Target, an anti-sigma factor antagonist from Thermotogota: MLKVNEENGWSIVHMQDELDMSNSNQFKEEVIRVLIENGKTHVALDFSSLEYIDSSGLGTVVSLHKRCKMNGGKLVIFGISQTLLKLFKLTSLDKALNLYEHKEAVFGSGKQ

Starting binder, an 83-residue minibinder: SELSEEEIREEIEEIFREISRSASRAAEKKGSPELARLASIYAFGARLAEDEEFSFDSKEDLEELRALAEEEREEIRELLAEQ

The two are predicted to dock like this:
């Protein structure tokens, strides 16, 4: 079940502790159906509780980024741990995606 | 004399695939789920490096990524030597 709240024009998705092969496809389908197909194309992923991600999870994040952009919106991520940030840097996702340290930085970028 | 952006991307792809294969072999030999995950991450990175839809901002960013990939290759070699 997708944990989401709306704030300042963003749909904030609160990630659980893992995003991997067991749940990443379902997560992607829920975000598309619940948010993007309902016109919610400014999506912020809250990584604060995320402890584990694998290649399926990374692929899902990239896919959702592309989907939001294609629909005139934007995907951002905040609250990423140093351990996971290293994985993003190894694949250049830190340069290709919109990463913020805290939720407040997201609101400054997307308020209007 | 210098490499094109496409040539740099090919080098990054090859480095990531080398790391992935080495980690995969070690994961199989040691029965290590962590090494298997690492192999999978680098395989994803290799696919991303060749993805035409996934643009990098500049040639400088690509050169920086190559240097990082070379560093990671050495780190993985050291990790495998310790096991």
């Amino acid at each position: 079940m997708l944990k989401v709240n709306e704030e300042n024009g963003w749909s904030i998705v609160h990630m659980q502790d893992e995003l991997d092969m067991s749940n990443s496809n379902q997560f992607k389908e829920e975000v598309i159906r619940v948010l993007i197909e309902n016109g919610k194309t400014h999506v912020a992923l809250d990584f604060s509780s995320l402890e584990y991600i694998d290649s399926s999870g990374l692929g899902t994040v990239v896919s959702l980024h592309k989907r939001c952009k294609m629909n005139g919106g934007k995907l951002v991520i905040f609250g990423i741990s140093q351990t996971l940030l290293k994985l993003f840097k190894l694949t250049s996702l830190d340069k290709a995606l919109n990463l913020y340290e805290h939720k407040e930085a997201v609101f400054g970028s997307g308020k209007q | 004399s210098e490499l094109s952006e496409e040539e740099i991307r090919e080098e990054i792809e090859e480095i990531f695939r080398e790391i992935s294969r080495s980690a995969s072999r070690a994961a199989e030999k040691k029965g290590s789920p962590e090494l298997a995950r690492l192999a999978s991450i680098y395989a994803f990175g290799a696919r991303l490096a060749e993805d035409e839809e996934f643009s990098f901002d500049s040639k400088e960013d690509l050169e920086e990524l190559r240097a990082l990939a070379e560093e990671e290759r050495e780190e993985i070699r050291e990790l495998l030597a310790e096991q």

The site is mostly helical. Target residues L58, V62, L84, L87, L90 and L93 give it a hydrophobic surface, accompanied by the lysines K66, K69, K89 and K95 and the loop residues Y52, I53 and S92. The starting binder meets it with helix 2, helix 3 and the loop between them. All structures and effects on binding here are computed from a model's assessment of the interface, and none is measured.

Step 1, L68M, leaves predicted affinity about the same. In binder helix 3, leucine rests against target L90, whereas the more flexible methionine only grazes K89 and L90. The hydrogen bond from binder S40 to target S55 also disappears. Neither contact seems essential, and the starting design remains the current lead.

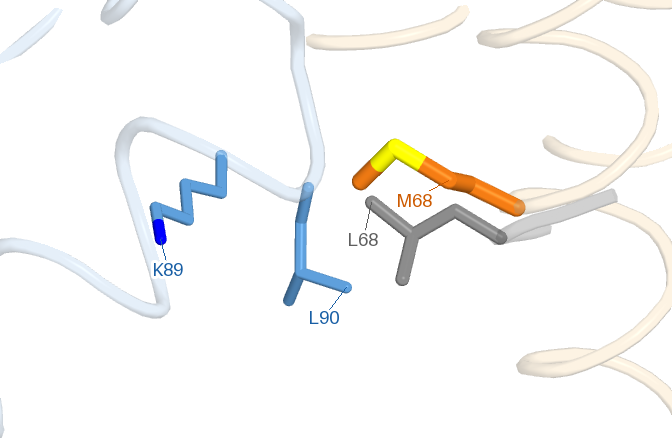
L68M beside target K89 and L90, with the old side chain gray, the new one orange and target residues blue. Here and below, any dashes link polar atoms that lie close in one sampled model; the text counts only contacts that most of the models share.

Step 2 combines I41E and E72P, for a large predicted loss. Binder I41, in helix 2, sits against target D54, L58 and L87, and binder E72 lies against target L90. The variant cannot be placed reliably. A carboxylate among leucines and a proline within helix 3 are both plausible causes, and this step cannot separate them.

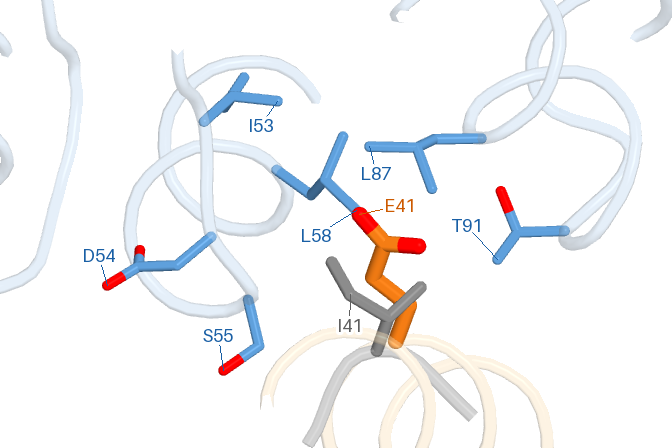
I41E overlaid on the earlier pose, with target D54, L58 and L87.

In step 3, I41Y, predicted affinity is far lower, and the model finds no dependable binding position. Tyrosine keeps much of the hydrophobic character but adds a ring and a hydroxyl, which the space by target L58 and L87 probably cannot accommodate.

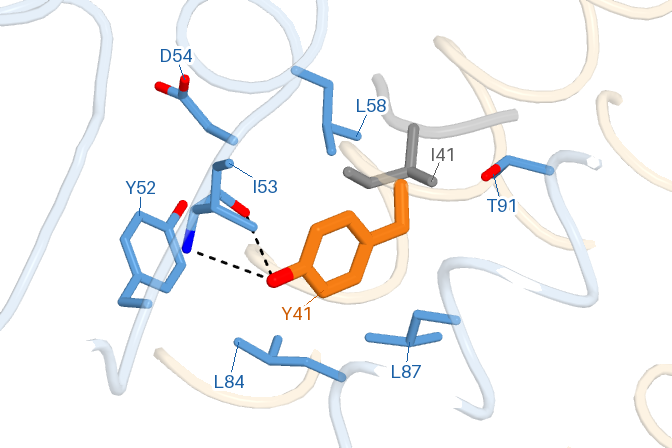
I41Y near target D54, L58 and L87.

Step 4 pairs F44L with L68K and gives a predicted gain. In helix 2, L44 keeps the phenylalanine's contacts with target L58 and G59 and adds target S55. Binder K68 gives up the leucine's contact with target L90 and sits near the like charge of target K95. Elsewhere, binder F16 reaches target T91, binder L48 moves from target L93 to V62, and binder S40 loses its hydrogen bond. The smaller leucine may let the helix settle better, but neither edit is isolated. Both enter the current lead.

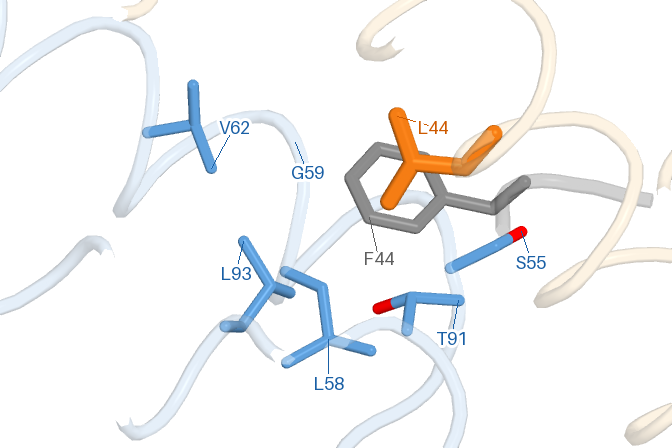
F44L among target S55, L58, G59 and V62.

With R37Y and I41S together in step 5, predicted affinity is far lower. Binder R37, in helix 2, lies against target Y52 and hydrogen bonds to the backbone of target I53, while binder I41 touches target S55, L58 and L87. The edits replace both side chains with very different ones, and the pose becomes uncertain. Either could be responsible.

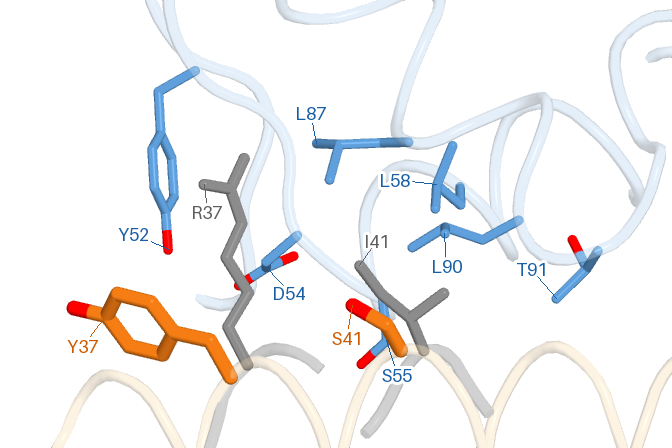
R37Y and I41S overlaid on the earlier pose, with target Y52, L58 and L87.

Step 6, R37N, is a predicted loss. Asparagine only brushes target Y52 and D54 and makes no hydrogen bond to the I53 backbone. It is polar, but apparently too short to do the arginine's work.

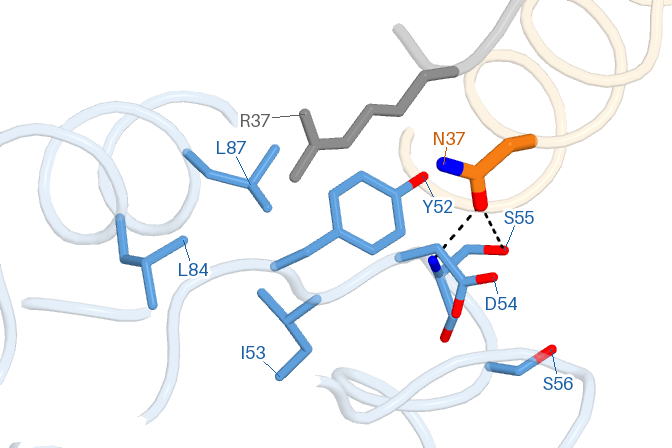
R37N near target Y52, I53 and D54.

Step 7, D51N, brings a large predicted loss. Binder D51, in the loop, forms a salt bridge with target K66, and the variant has no trustworthy placement. Asparagine is nearly the same size and shape as aspartate, so the negative charge is probably what matters.

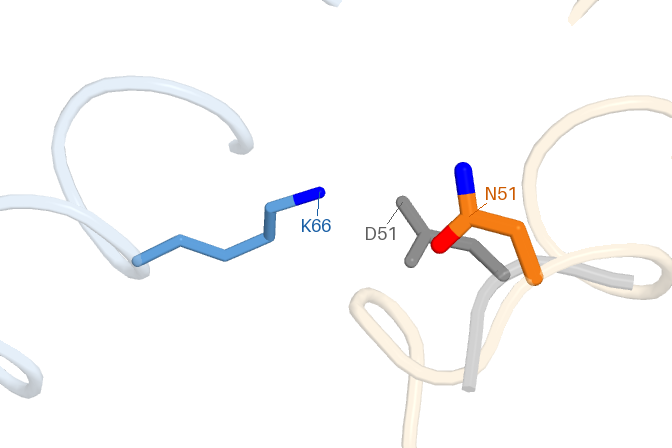
D51N overlaid on the earlier pose, with target K66.

Step 8 makes two loop edits, E53F and D57Q, and predicted affinity is far lower. In the current lead, binder E53 and D57 are only in light contact with target K66 and K95, respectively. The variant's binding position is unresolved. Removing acids near lysines may weaken the overall attraction, or the phenylalanine may disturb the loop; those light contacts alone do not explain the size of the effect.

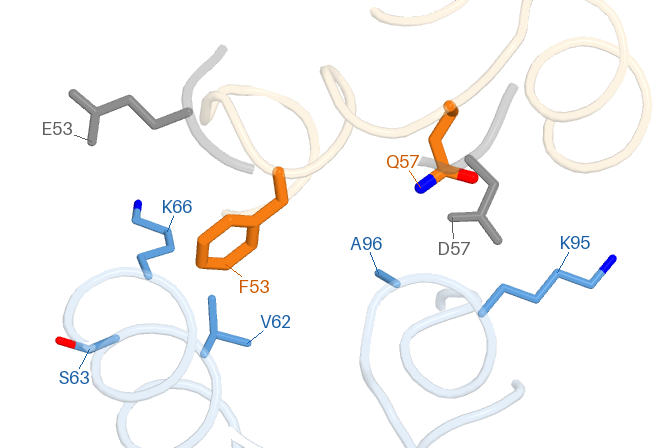
E53F and D57Q overlaid on the earlier pose, with target K66 and K95.

For R37K, step 9, the result is a large predicted loss, with no reliable pose. Lysine preserves the positive charge, so charge alone seems insufficient. It lacks the flat guanidinium group that can lie against a ring like target Y52 while donating a hydrogen bond to the I53 backbone.

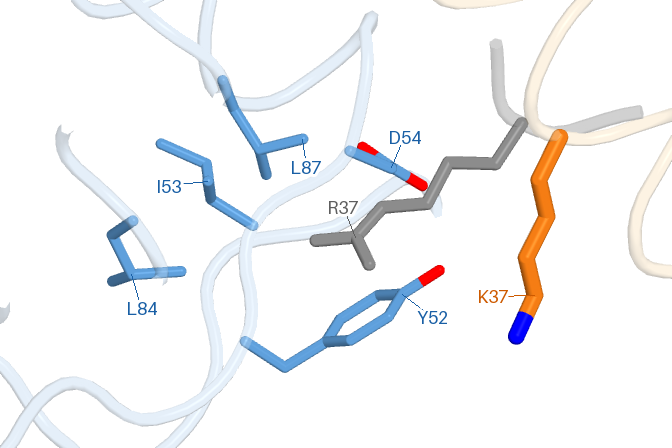
R37K overlaid on the earlier pose, with target Y52 and I53.

At step 10, E50M, predicted affinity is higher. Neither side chain at this helix 2 position makes a lasting contact with the target, and the only change at the interface is that binder L65 slips off target S92. The contacts do not explain the gain, though an effect on the binder's own structure is possible. M50 joins the current lead.

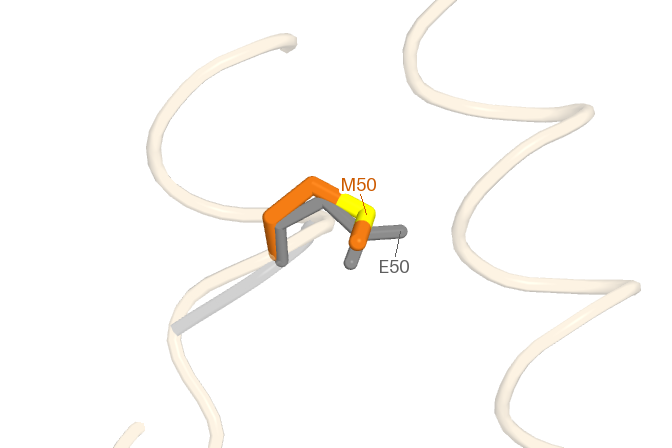
E50M, with no target residue close enough to be drawn.

Step 11, I41L, lowers predicted affinity sharply. Isoleucine fits against target L58 and L87, but with leucine the model cannot settle on a placement. The two residues have the same volume and similar hydrophobicity, which suggests that the position of the branch matters here.

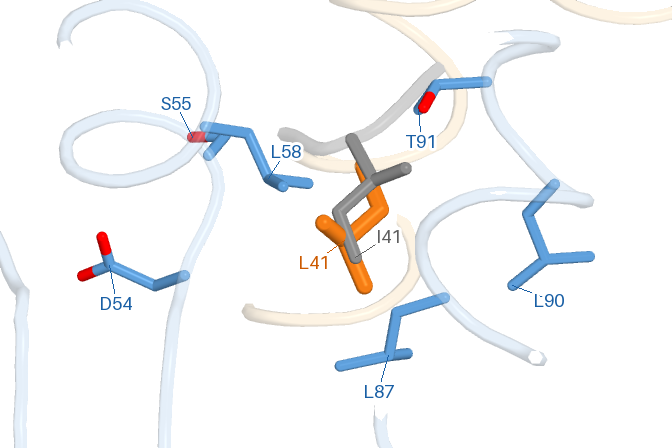
I41L near target L58, L87 and L90.

Step 12 makes I41S on its own and produces a large predicted loss, again with an uncertain pose. A small polar serine probably leaves target L58 and L87 uncovered. This edit can therefore do the damage without R37Y, whose own effect remains unknown.

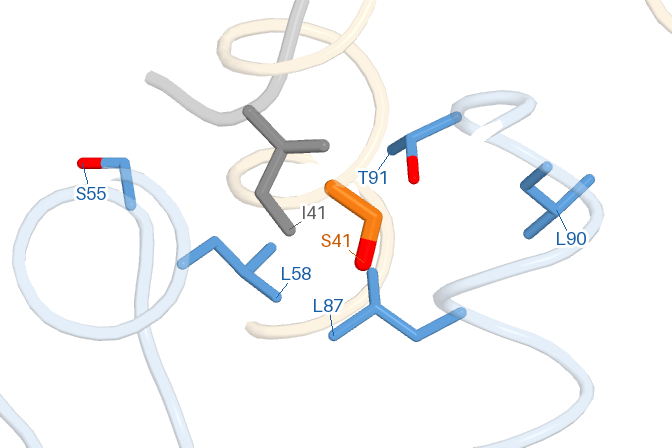
I41S near target L58, L87 and L90.

Predicted affinity is essentially unchanged by E53D in step 13. In the current lead, binder E53 lies along target K66 and forms a salt bridge with it, while the shorter aspartate only just reaches that lysine. A nearby negative charge may be enough while binder D51 is present. E53 stays.

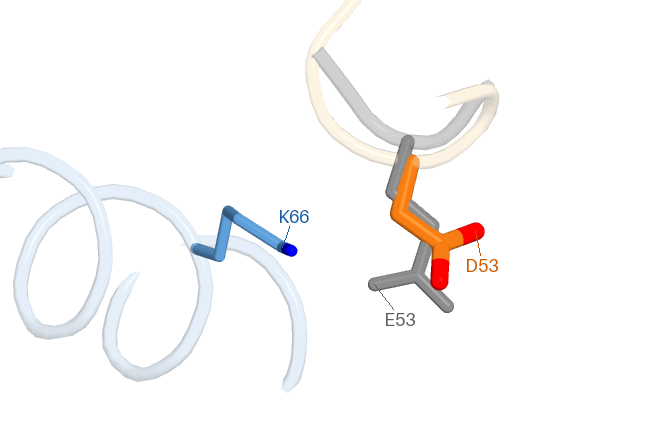
E53D beside target K66.

Step 14, S55F in the binder's loop, yields a predicted gain. The serine has no consistent target contact, whereas the phenylalanine lies against target S92, L93 and A96. Neighbouring binder F56 loses its contact with S92. Covering more of this largely hydrophobic patch probably outweighs that cost, and F55 is carried into the current lead.

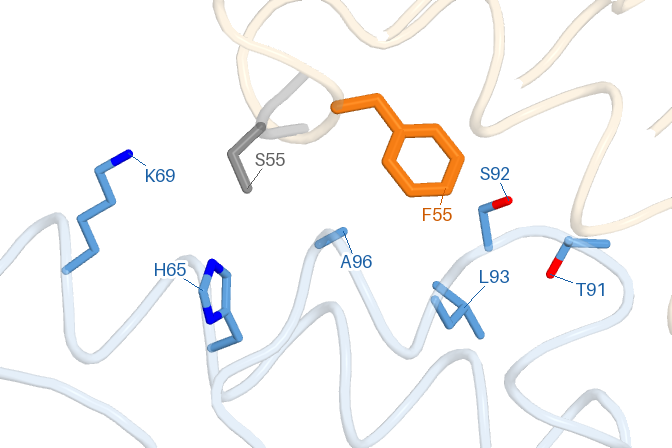
Binder S55F beside target S92, L93 and A96.

In step 15, L65F causes a large predicted loss. This helix 3 leucine only skims target T91 and S92, and the phenylalanine makes firmer contact with S92. Binder L48 and E53 gain contacts with target L93 and K66, but binder F16, L44 and F54 lose theirs with target T91, G59 and L97, respectively. The scattered changes suggest that the bulky ring shifts how the binder sits.

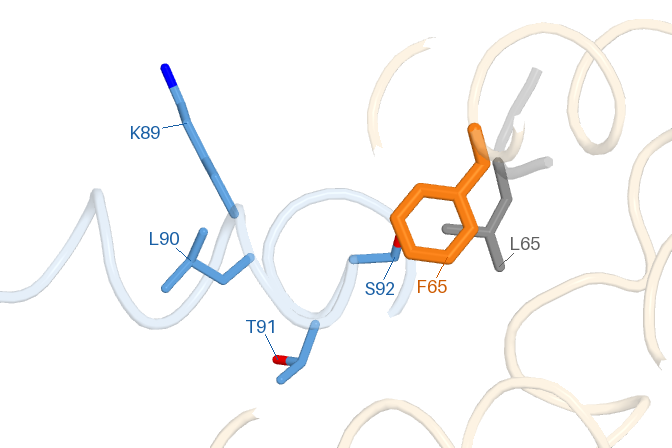
L65F near target L90, T91 and S92.

Step 16 combines S40G and F54V, and predicted affinity is higher. Binder position 40 just grazes target S55 before and after. Binder F54 spreads across target V62, H65, K66, L93, A96 and L97, whereas valine keeps only K66. Meanwhile, binder I41 gains contact with target L90, binder L48 with L93, and binder E53 with K66. A smaller loop residue may let the rest of the interface seat more closely, although the credit cannot be divided between the edits. The current lead takes both.

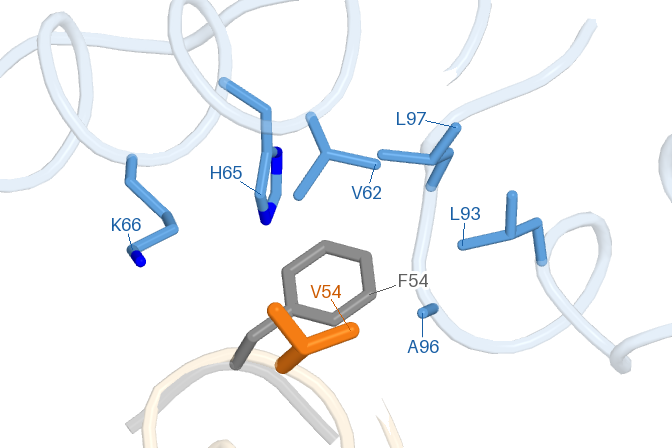
F54V among target V62, H65, K66, L93, A96 and L97.

With R37Q in step 17, predicted affinity is far lower. Glutamine keeps the hydrogen bond to the target I53 backbone but loses the contact with Y52. Binder I41 also comes away from target L87, and binder L44 from target S55. The hydrogen bond alone thus appears insufficient. Taken with asparagine and lysine, this points to arginine's combination of reach, flat shape and charge, though it does not explain why asparagine costs the least.

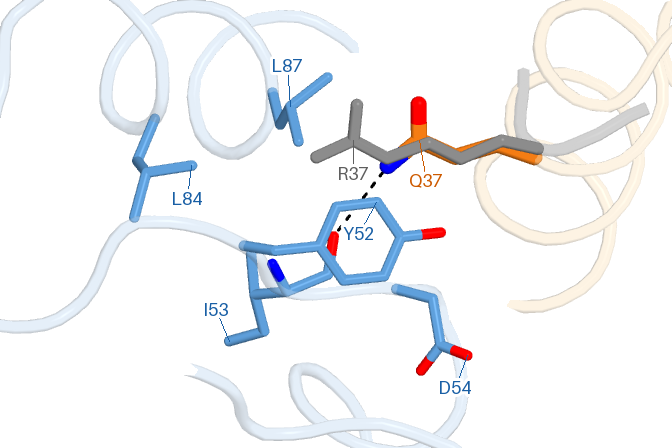
R37Q near target Y52, I53 and L87.

Step 18, S22G, makes no clear difference to predicted affinity. This helix 1 position has no persistent target contact with either residue. Binder K68 picks up a contact with target L90, without evident benefit, and the edit is not kept.

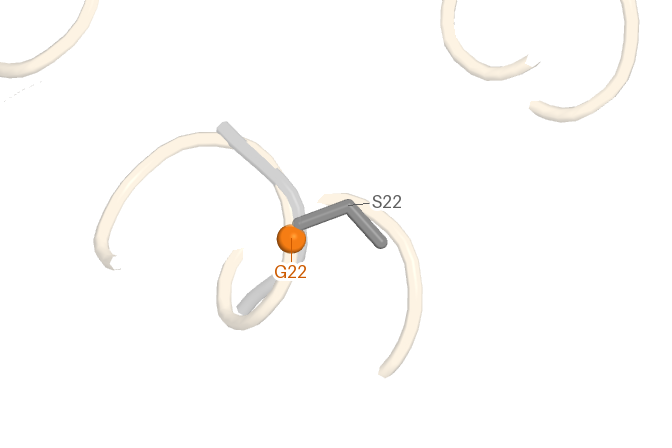
S22G, with no target residue close enough to be drawn.

Step 19 pairs G40D with G45V in helix 2, and predicted affinity holds about level. Binder D40 grazes target S55 as the glycine does. Binder V45 meets target L93, where glycine only brushes T91, but binder L48 loses L93. Binder I41 and Y42 shift their side-chain contacts from target L90 to T91, and Y42 gains a hydrogen bond to the L90 backbone. Contacts seem to be exchanged with little net benefit, and the current lead stands.

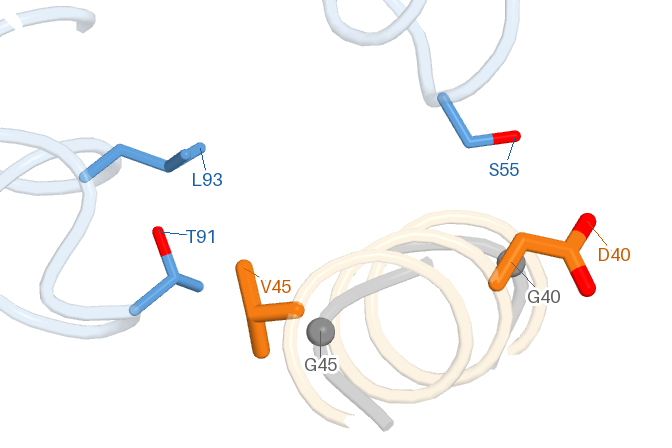
G40D and G45V near target S55, T91 and L93.

The best design overall comes from step 16 and carries S40G, F44L, E50M, F54V, S55F and L68K. Its predicted affinity is far higher than that of the start, and its interface is modelled with confidence.

Final binder: SELSEEEIREEIEEIFREISRSASRAAEKKGSPELARLAGIYALGARLAMDEEVFFDSKEDLEELRAKAEEEREEIRELLAEQ

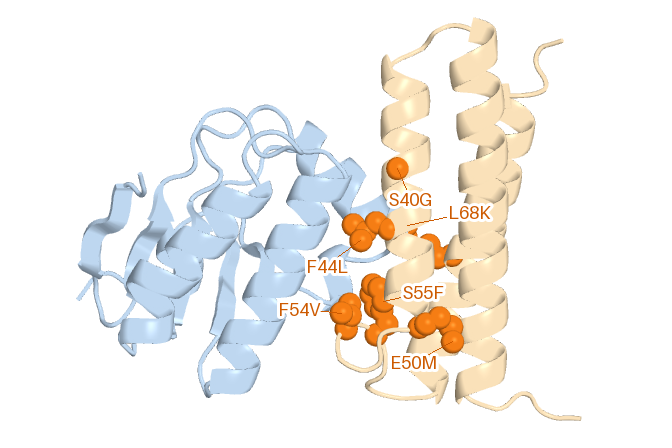
The final complex, with the target pale blue, the binder pale orange and side chains that differ from the start as orange spheres.

For this target, the predictions favor a hydrophobic helix face with specific polar partners at its edges. Binder position 41 needs isoleucine against target L58, L87 and L90; larger, smaller and differently branched replacements all fare badly. Position 37 needs arginine, lying against target Y52 and bonding to the I53 backbone. Position 51 needs its negative charge opposite target K66, supported by an acid at 53, where glutamate and aspartate serve about equally.

Around these anchors, the favored binder has L44 over target S55, L58 and G59, L48 against V62 and L93, and Y42 and E72 against L90. In the loop, a phenylalanine at 55 covers target S92, L93 and A96. Binder E64 forms a salt bridge with target K95 and binder K68 hydrogen bonds to the K89 backbone, though neither contact is tested alone. G40, L44, V54 and K68 are supported only as members of paired edits, and M50 is favored for reasons the contacts do not reveal.

The predictions argue against even conservative substitutions at binder 37, 41 and 51, against stripping acids from the loop, and against a bulky ring at 65. They favor added hydrophobic bulk selectively, as at binder 55, where it covers the target with little disturbance to the other contacts.